Researcher: The site on this aromatic ring hydroxylase features a tryptophan on a helix, with charged residues and a loop leading into a strand nearby. The binder is an antibody Fv, numbered sequentially along each chain.

Target sequence: MIDLDEVRERLKEVFDPEIGINVVDLGLIYVIEETEQGTVHVEMTMTTPGCPAHDTLSQSVEWAAAHATGVSMVYVDVVWDPPWTPECMSEEARAQLRI

Starting binder: VH: EVKLVESGGGLVKPGGSLKLSCAASGFTFSDYFMSWVRQTPEKRLEWVATINDGGSNTYSLDSVKGRFTFFRDNARNTLYLQMSSLRSEDTAMYFCSRFNIVESLDYWGQGTLVTVSS VL: DVLMTQTPLSLPVGLGDQASISCRSSQSLLQSNGDNALEWYLQKPGQSPKLLIYKASNRASGVPDRFSGSGSGTDFTLKISRVEAEDLGVYYCFQAYFLPPTFGGGTKLEIK

Backbone model:
Amino acid sequence: MIDLDEVRERLKEVFDPEIGINVVDLGLIYVIEETEQGTVHVEMTMTTPGCPAHDTLSQSVEWAAAHATGVSMVYVDVVWDPPWTPECMSEEARAQLRI
Amino acid sequence: EVKLVESGGGLVKPGGSLKLSCAASGFTFSDYFMSWVRQTPEKRLEWVATINDGGSNTYSLDSVKGRFTFFRDNARNTLYLQMSSLRSEDTAMYFCSRFNIVESLDYWGQGTLVTVSS
Amino acid sequence: DVLMTQTPLSLPVGLGDQASISCRSSQSLLQSNGDNALEWYLQKPGQSPKLLIYKASNRASGVPDRFSGSGSGTDFTLKISRVEAEDLGVYYCFQAYFLPPTFGGGTKLEIK
Repeated sequence: MIDLDEVRERLKEVFDPEIGINVVDLGLIYVIEETEQGTVHVEMTMTTPGCPAHDTLSQSVEWAAAHATGVSMVYVDVVWDPPWTPECMSEEARAQLRI
Repeated sequence: EVKLVESGGGLVKPGGSLKLSCAASGFTFSDYFMSWVRQTPEKRLEWVATINDGGSNTYSLDSVKGRFTFFRDNARNTLYLQMSSLRSEDTAMYFCSRFNIVESLDYWGQGTLVTVSS
Repeated sequence: DVLMTQTPLSLPVGLGDQASISCRSSQSLLQSNGDNALEWYLQKPGQSPKLLIYKASNRASGVPDRFSGSGSGTDFTLKISRVEAEDLGVYYCFQAYFLPPTFGGGTKLEIK
């Protein structure tokens, strides 16, 4: 059984290259779940639709999740609904941007 | 015993293509991520790519994205690297290696040499 | 990218001497479970690299106990208690915790 809190902590080490805040605090991670033994599904979005860096960011999320204990397979789905807004950010992330 | 044997290297001109193969034996190939690592003439080691155990996900250097395609055939216990638009800086000894998150690159093949030269 | 800096670049030793090789990472490799995601490899002349140490301090199968790894976070050390001729070659540190995985520049262990 995968520890999904460990997966989430790993994802806090993945940073959006435009904003410089990790994907969890930015509110980009919508779902983290174990769909079958050893398989993690991550549903995420991006701050800017059509950004050329979004494939790289989703791959970094996938790589980070794969390093959590007991994970053998990771699926990352990039979704656009609901759209991301700055209100998705944590209070810590807003403090870093002073907004 | 774990054994990895690369093949398919050679001399190509810039802009050319090569397909590398890595034949695996001595372990359940479909249970492992597999990686390509290259060693430049200056003896610098550079990770190139990793592919997950099912072949559905690949991770690679930005400098090779769009030029190199990584895939595996689990029924034939073989890892592949299709190279295109080759550049002189791609000249290296290419190793395949077995990867897992505990030991990282735990077994390596002998390598296959790719030389990109006019 | 995580920069892996090894020192020294070349390490002349006498057979039977102790040797110590340093690796410094530009980001912490300490995982939340307490493991350090740092590997050491040895490439002997004319051979492919071979895993020596994983997770900073664990010897891979078949590696003699004269090899030991230590360190945490950003600073790591590989020690060889009594260098033998078969230990000569280039030592590389490596991390695969962050994408892209990166190697150190290598430390050549050679006869003085």

Modeller: That tryptophan is the target's W63. Every structure and binding outcome here is computed, not measured.

Researcher: Heavy-chain I101, in CDR-H3, lies against target A66 and H67. Light-chain Y97, in CDR-L3, packs and hydrogen-bonds with target R10 and E13. What happens to predicted binding with heavy-chain I101->T / light-chain Y97->L?

Modeller: It improves greatly, making this the current lead. T101 keeps only H67, and L97 just grazes R10, E13 and W63. Heavy-chain F33 gains contact with A66, and heavy-chain N52 and D53 hydrogen-bond to target S72, though hydrogen bonds to E62 and H67 go. Smaller side chains may let the antibody settle toward that loop, but neither edit can be credited alone.

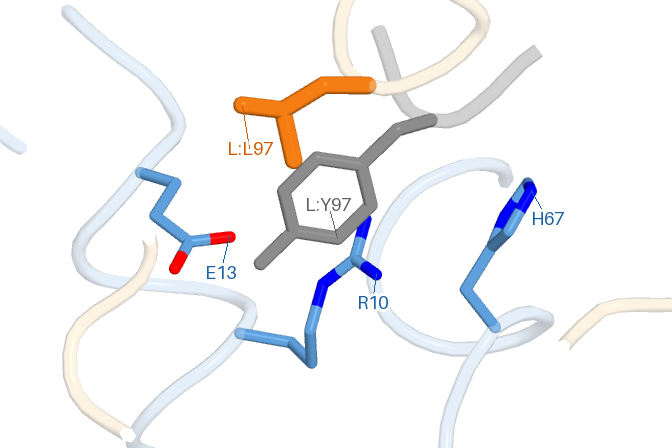
Light-chain Y97->L near target R10, E13 and H67, with the old side chain gray, the new one orange and target residues blue. Dashes in these pictures mark polar contacts in a single prediction; a bond that most other predictions lack is treated as absent in the text.

Researcher: Heavy-chain V102, in CDR-H3, has no steady target contact. Is V102->D predicted to bind better or worse than the current lead?

Modeller: Worse. The aspartate finds no partner either, and heavy-chain D53 and T58 lose hydrogen bonds to target S72 and Q59. Any effect is probably indirect, perhaps through loop shape.

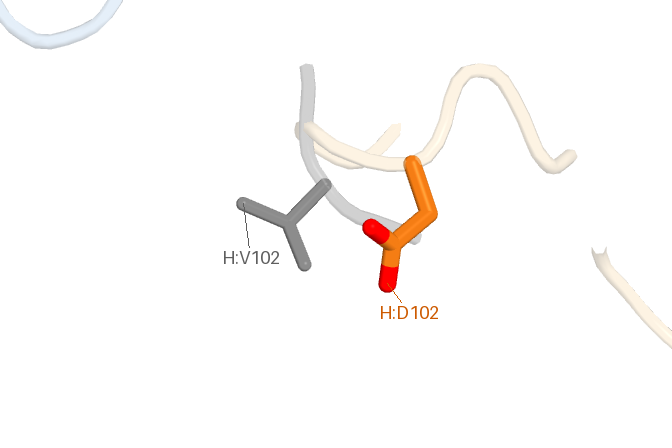
Heavy-chain V102->D, with no target residue close enough to draw.

Researcher: On the heavy chain, F33 touches target A66, Y59 touches E62 and W63, and F99 touches W63 and H67. Verdict on F33->W / Y59->H / F99->V?

Modeller: Neutral in the prediction, so the current lead stays. W33 adds H67, and H59 keeps both contacts while hydrogen-bonding to E62, but V99 loses touch with the target. Elsewhere, heavy-chain E103 gains a salt bridge to R10 and heavy-chain D53 lets go of S72. Gains and losses may cancel.

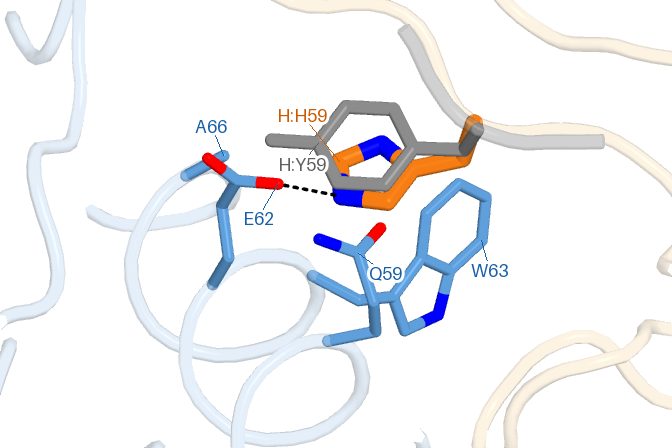
Heavy-chain Y59->H beside target Q59, E62, W63 and A66.

Researcher: Heavy-chain D53, in CDR-H2, packs and hydrogen-bonds with target S72. Does D53->P make the binder less effective?

Modeller: No, it is predicted to be more effective and becomes the current lead. Proline gives up the hydrogen bond but still rests on S72, and heavy-chain Y59 regains its bond to E62. A stiffer loop, or one less negative charge facing an acidic target, could explain it.

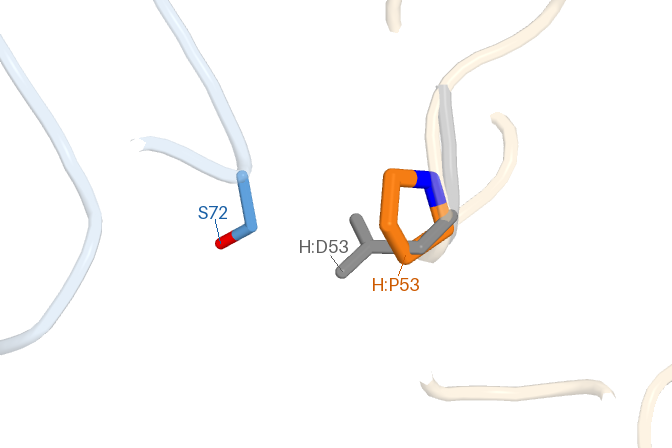
Heavy-chain D53->P beside target S72.

Researcher: Heavy-chain N52 and N57 hydrogen-bond to the target backbone at S72 and V74, while light-chain F98 brushes E13 and W63. Could heavy-chain N52->I / N57->L / light-chain F98->N give a tighter hold?

Modeller: No, the modelled hold is much looser. I52 only skims S72 and M73, L57 lies against E62 and V74, and N98 grazes E13. Other packing on S72 and W63 disappears too. Hydrocarbon side chains cannot replace amides as partners for exposed backbone, which is the likely cost, although the edits aren't separated.

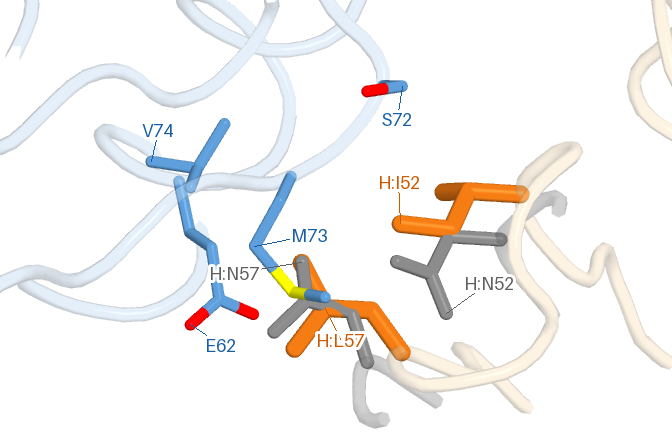
Heavy-chain N52->I / N57->L near target E62, S72, M73 and V74.

Researcher: Light-chain P101, in CDR-L3, sits against target W63. What happens with P101->V?

Modeller: Predicted binding gets weaker. Valine still touches W63, so the contacts don't explain it. Proline may hold the loop in a useful shape.

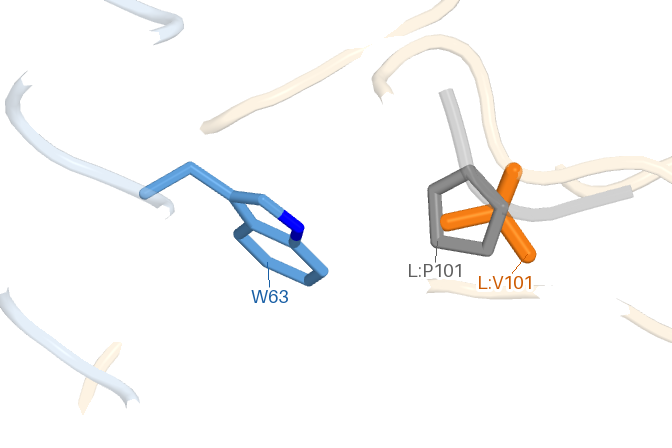
Light-chain P101->V beside target W63.

Researcher: Heavy-chain F99 contacts target W63 and H67, light-chain L99 contacts Q59 and W63, and light-chain P101 contacts W63. Is heavy-chain F99->V / light-chain L99->I / P101->V better or worse than the current lead?

Modeller: Worse, by the prediction. V99 has no steady contact, I99 adds S60 and V101 stays on W63. Heavy-chain E103 picks up R10 and H67, but heavy-chain Y59 loses its bond to E62. The proline edit is unfavorable alone, so the other two needn't be to blame.

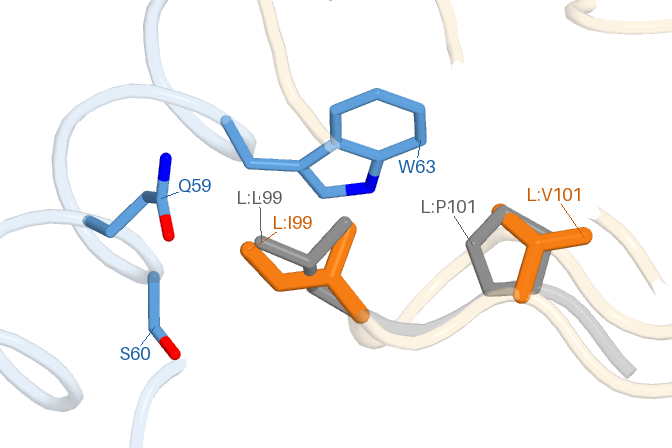
Light-chain L99->I / P101->V near target Q59, S60 and W63.

Researcher: Light-chain F98 makes only glancing contact with target E13 and W63. Verdict on F98->H?

Modeller: Predicted neutral, and not carried forward. Histidine just brushes E13, suggesting that this position contributes little with either ring.

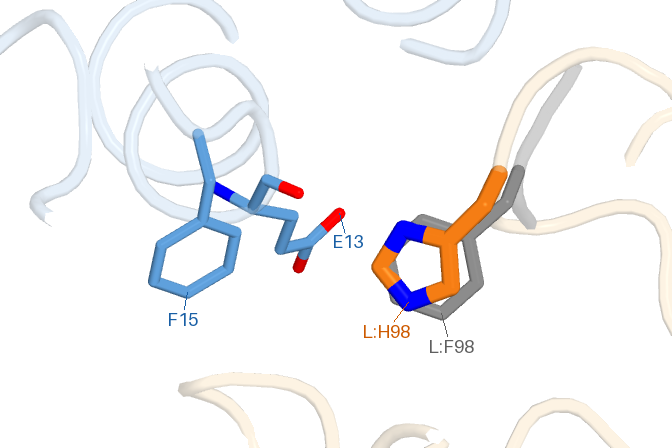
Light-chain F98->H near target E13 and F15.

Researcher: Heavy-chain T50 lies against target W63, and light-chain S32, in CDR-L1, hydrogen-bonds to E9. Does heavy-chain T50->V / light-chain S32->P make the binder less effective?

Modeller: Yes, far less in the model, and the pose shifts. V50 still touches W63, while P32 lies against R10 with no bond to E9. Heavy-chain F33, N52 and P53 all leave S72. Both edits remove a hydroxyl, and either might upset the alignment.

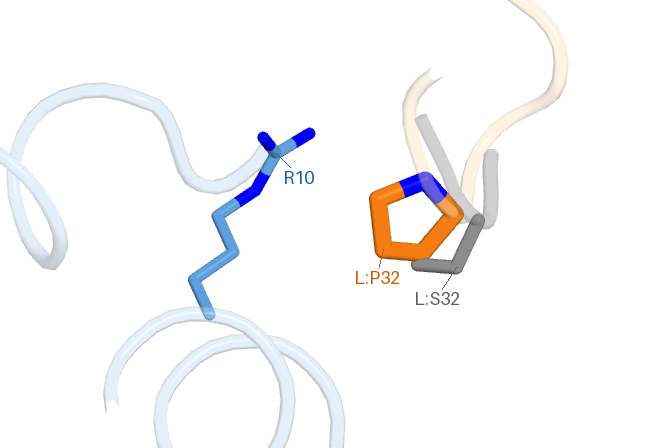
Light-chain S32->P near target R10, with the old binder laid onto the new pose.

Researcher: Heavy-chain Y59, in CDR-H2, spans target Q59, E62 and W63 and hydrogen-bonds to E62. Could Y59->G tighten the hold?

Modeller: No, the predicted hold is far looser, and no reliable pose emerges. Glycine removes both ring and hydroxyl, presumably taking away a main support on this helix.

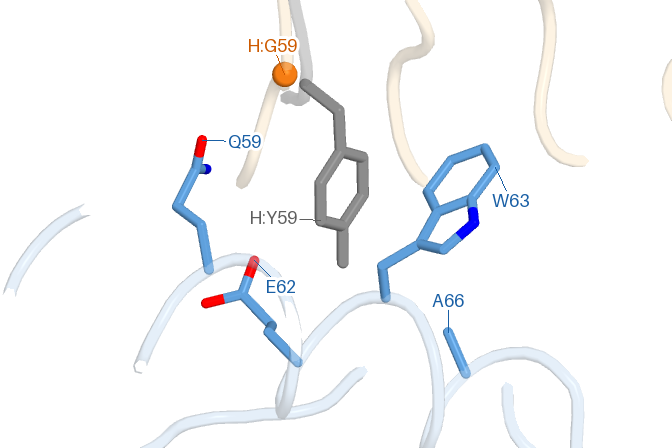
Heavy-chain Y59->G near target Q59, E62, W63 and A66, with the variant laid onto the earlier design's pose.

Researcher: Heavy-chain T58 grazes target Q59, heavy-chain N100 has no steady contact, and light-chain F98 skims E13 and W63. What happens with heavy-chain T58->V / N100->D / light-chain F98->H?

Modeller: Predicted binding is roughly unchanged, so the current lead stays. Each new residue is as peripheral as the old one, which probably explains the tolerance, though heavy-chain F33 slips off S72.

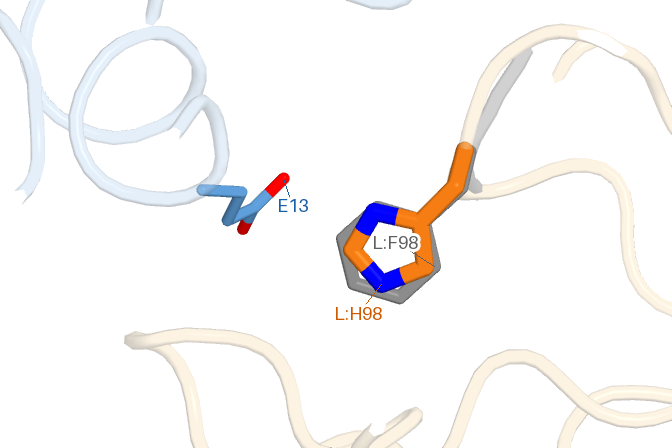
Light-chain F98->H near target E13.

Researcher: Heavy-chain T50 and light-chain P101 both press on target W63, which light-chain F98 only brushes. Is heavy-chain T50->N / light-chain F98->W / P101->Y better or worse?

Modeller: Much worse in the prediction, with no trustworthy pose to read contacts from. Tyrosine in place of the compact proline might crowd W63, but any of the edits could contribute.

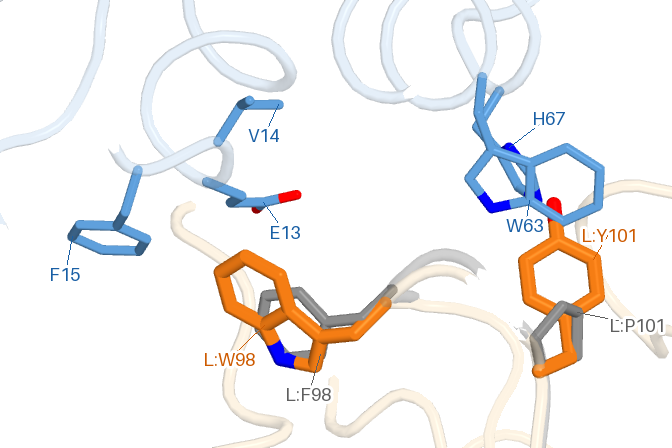
Light-chain F98->W / P101->Y near target E13, V14, F15, W63 and H67, with the variant laid onto the earlier design's pose.

Researcher: Light-chain L97 lightly touches target E13 and W63. Verdict on L97->F?

Modeller: Predicted detrimental. Phenylalanine packs against E13, but light-chain Q31 loses that residue and light-chain S32 loses its bond to E9. An aromatic ring here may displace CDR-L1, which would also fit the earlier gain when tyrosine was replaced.

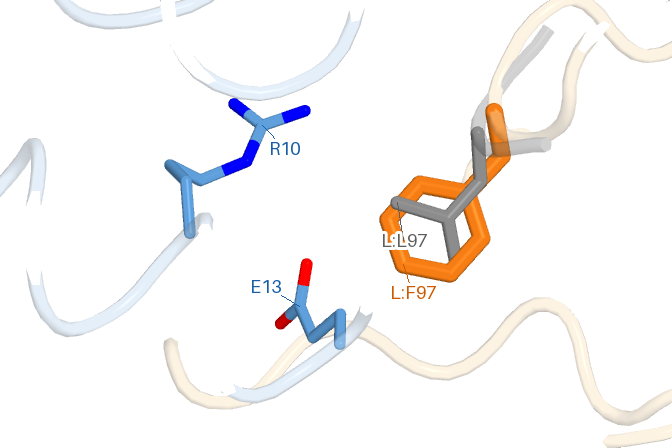
Light-chain L97->F near target R10 and E13.

Researcher: Back to heavy-chain Y59, with its packing on target Q59, E62 and W63 and its bond to E62. Does Y59->N make the binder less effective?

Modeller: Yes, predicted binding falls sharply. Asparagine still bonds to E62 and touches W63, but the packing on Q59 and E62 goes, as does heavy-chain N57's bond to V74. Since glycine also fares badly and histidine is tolerated alongside other edits, a ring seems to matter beyond the hydrogen bond.

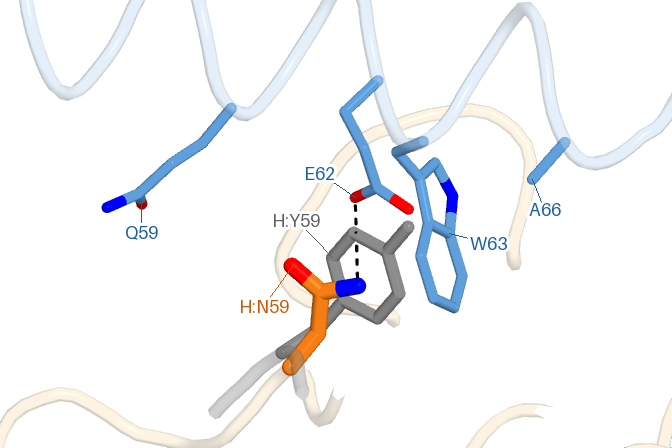
Heavy-chain Y59->N beside target Q59, E62, W63 and A66.

Researcher: Heavy-chain F33 contacts target A66 and S72, heavy-chain T101 contacts H67, and light-chain A37 has no steady contact. Could heavy-chain F33->W / T101->F / light-chain A37->L give a tighter hold?

Modeller: Yes, the modelled hold is tighter, and this becomes the current lead. W33 keeps both contacts, F101 covers W63, A66 and H67, and L37 just reaches H67. Light-chain Q31 and S32 engage R10, and the backbone of light-chain A96 bonds to H67 again. Broader coverage of the helix plausibly helps, though no edit is isolated.

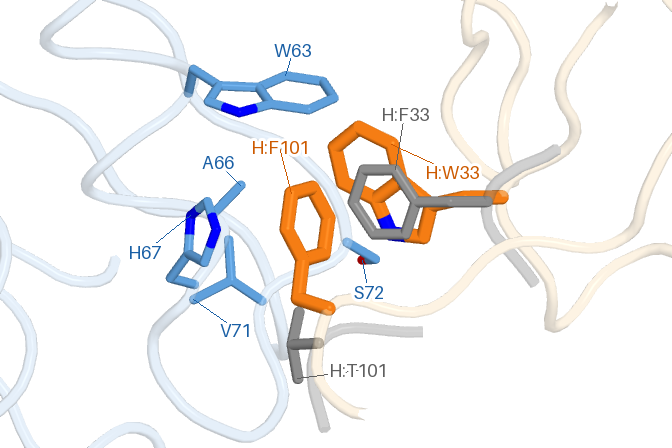
Heavy-chain F33->W / T101->F near target W63, A66, H67, V71 and S72.

Researcher: Heavy-chain P53 rests on target S72, light-chain S32 hydrogen-bonds to E9 and R10, and light-chain L37 grazes H67. What happens with heavy-chain P53->V / light-chain S32->D / L37->Q?

Modeller: Predicted binding gets far weaker. D32 forms a salt bridge with R10 but sits close to E9 and E13, where repulsion may outweigh it. V53 only skims S72 and M73, Q37 still grazes H67, and heavy-chain W33 bonds to the S72 backbone in place of heavy-chain N52. The cost may be shared.

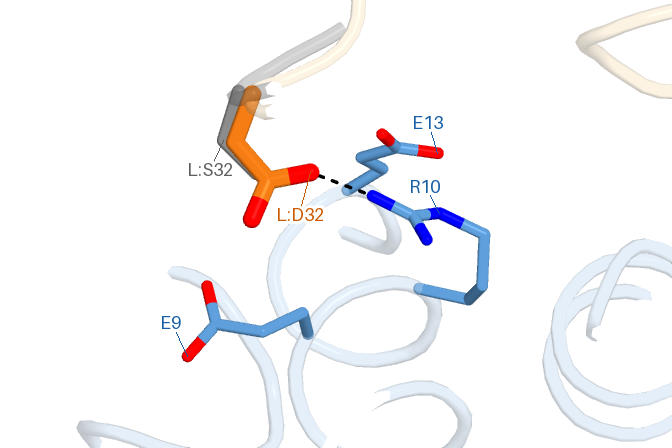
Light-chain S32->D beside target E9, R10 and E13.

Researcher: Heavy-chain F99 lies against target W63, and light-chain L99 against Q59 and W63. Is heavy-chain F99->P / light-chain L99->S better or worse than the current lead?

Modeller: Far worse in the prediction, and the pose is too uncertain to interpret. Both edits strip hydrophobic bulk from around W63, and proline might also distort CDR-H3.

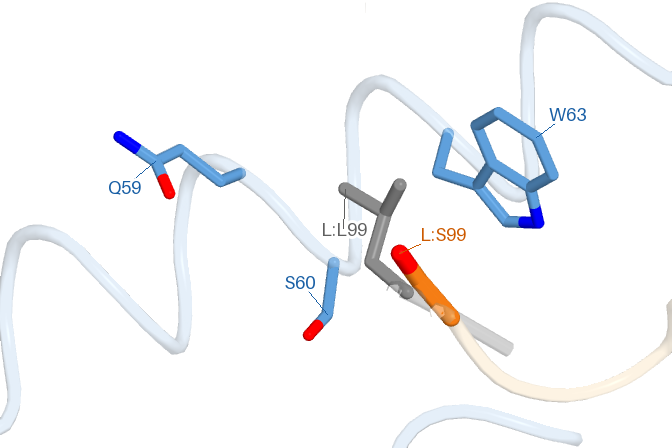
Light-chain L99->S near target Q59, S60 and W63, with the variant laid onto the earlier design's pose.

Researcher: And the verdict on light-chain L99->A alone, at that same contact with target Q59 and W63?

Modeller: Predicted detrimental. Alanine keeps W63 but no longer reaches Q59, and light-chain Q31 loses R10. Leucine's length probably helps fill the space along the helix.

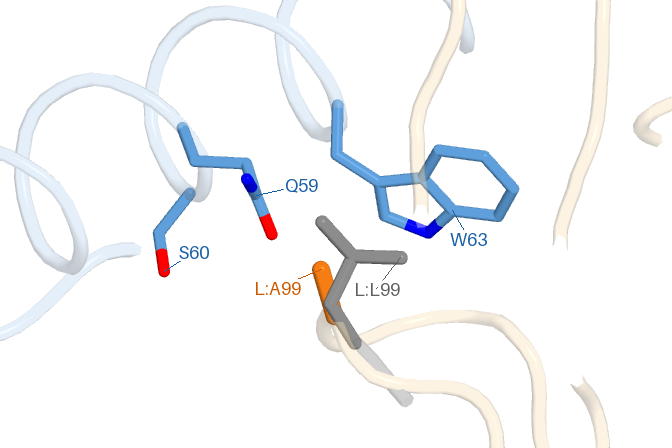
Light-chain L99->A near target Q59, S60 and W63.

Researcher: Which design comes out best overall?

Modeller: The one carrying heavy-chain F33->W / D53->P / I101->F and light-chain A37->L / Y97->L. It is predicted to bind far better than the start, with a confidently modelled interface.

Final binder: VH: EVKLVESGGGLVKPGGSLKLSCAASGFTFSDYWMSWVRQTPEKRLEWVATINPGGSNTYSLDSVKGRFTFFRDNARNTLYLQMSSLRSEDTAMYFCSRFNFVESLDYWGQGTLVTVSS VL: DVLMTQTPLSLPVGLGDQASISCRSSQSLLQSNGDNLLEWYLQKPGQSPKLLIYKASNRASGVPDRFSGSGSGTDFTLKISRVEAEDLGVYYCFQALFLPPTFGGGTKLEIK

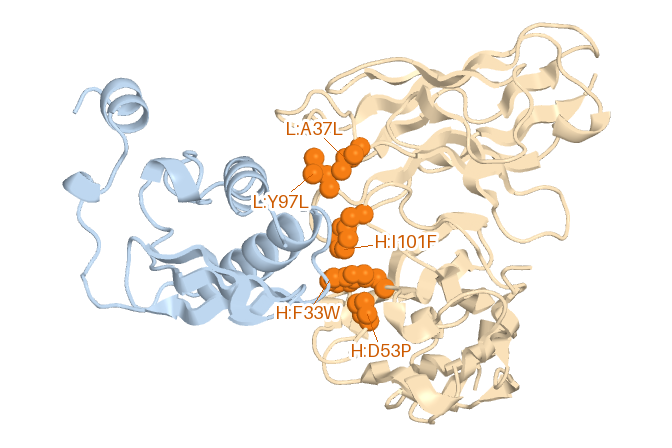
The whole final complex, with the target pale blue, the binder pale orange and side chains that differ from the start as orange spheres.

Researcher: So what does this target want from a binder?

Modeller: The predictions favor enclosing target W63 with heavy-chain T50, Y59, F99 and F101 and light-chain L99 and P101. The clearest preferences are a ring at heavy-chain 59 that also bonds to E62, a long hydrophobic side chain at light-chain 99 and proline at light-chain 101.

Around target S72 and V74, they favor heavy-chain W33 and P53 for packing, with N52 and N57 bonding to the backbone. At target E9, R10 and E13, they favor a small, neutral hydrogen-bonder at light-chain 32 and leucine over an aromatic at light-chain 97, though several of these preferences rest on combined edits.

They disfavor shrinking heavy-chain 59 or light-chain 99 to small side chains and putting aspartate at heavy-chain 102. Less certainly, they argue against making the two asparagines hydrophobic or placing a negative charge beside E9 and E13.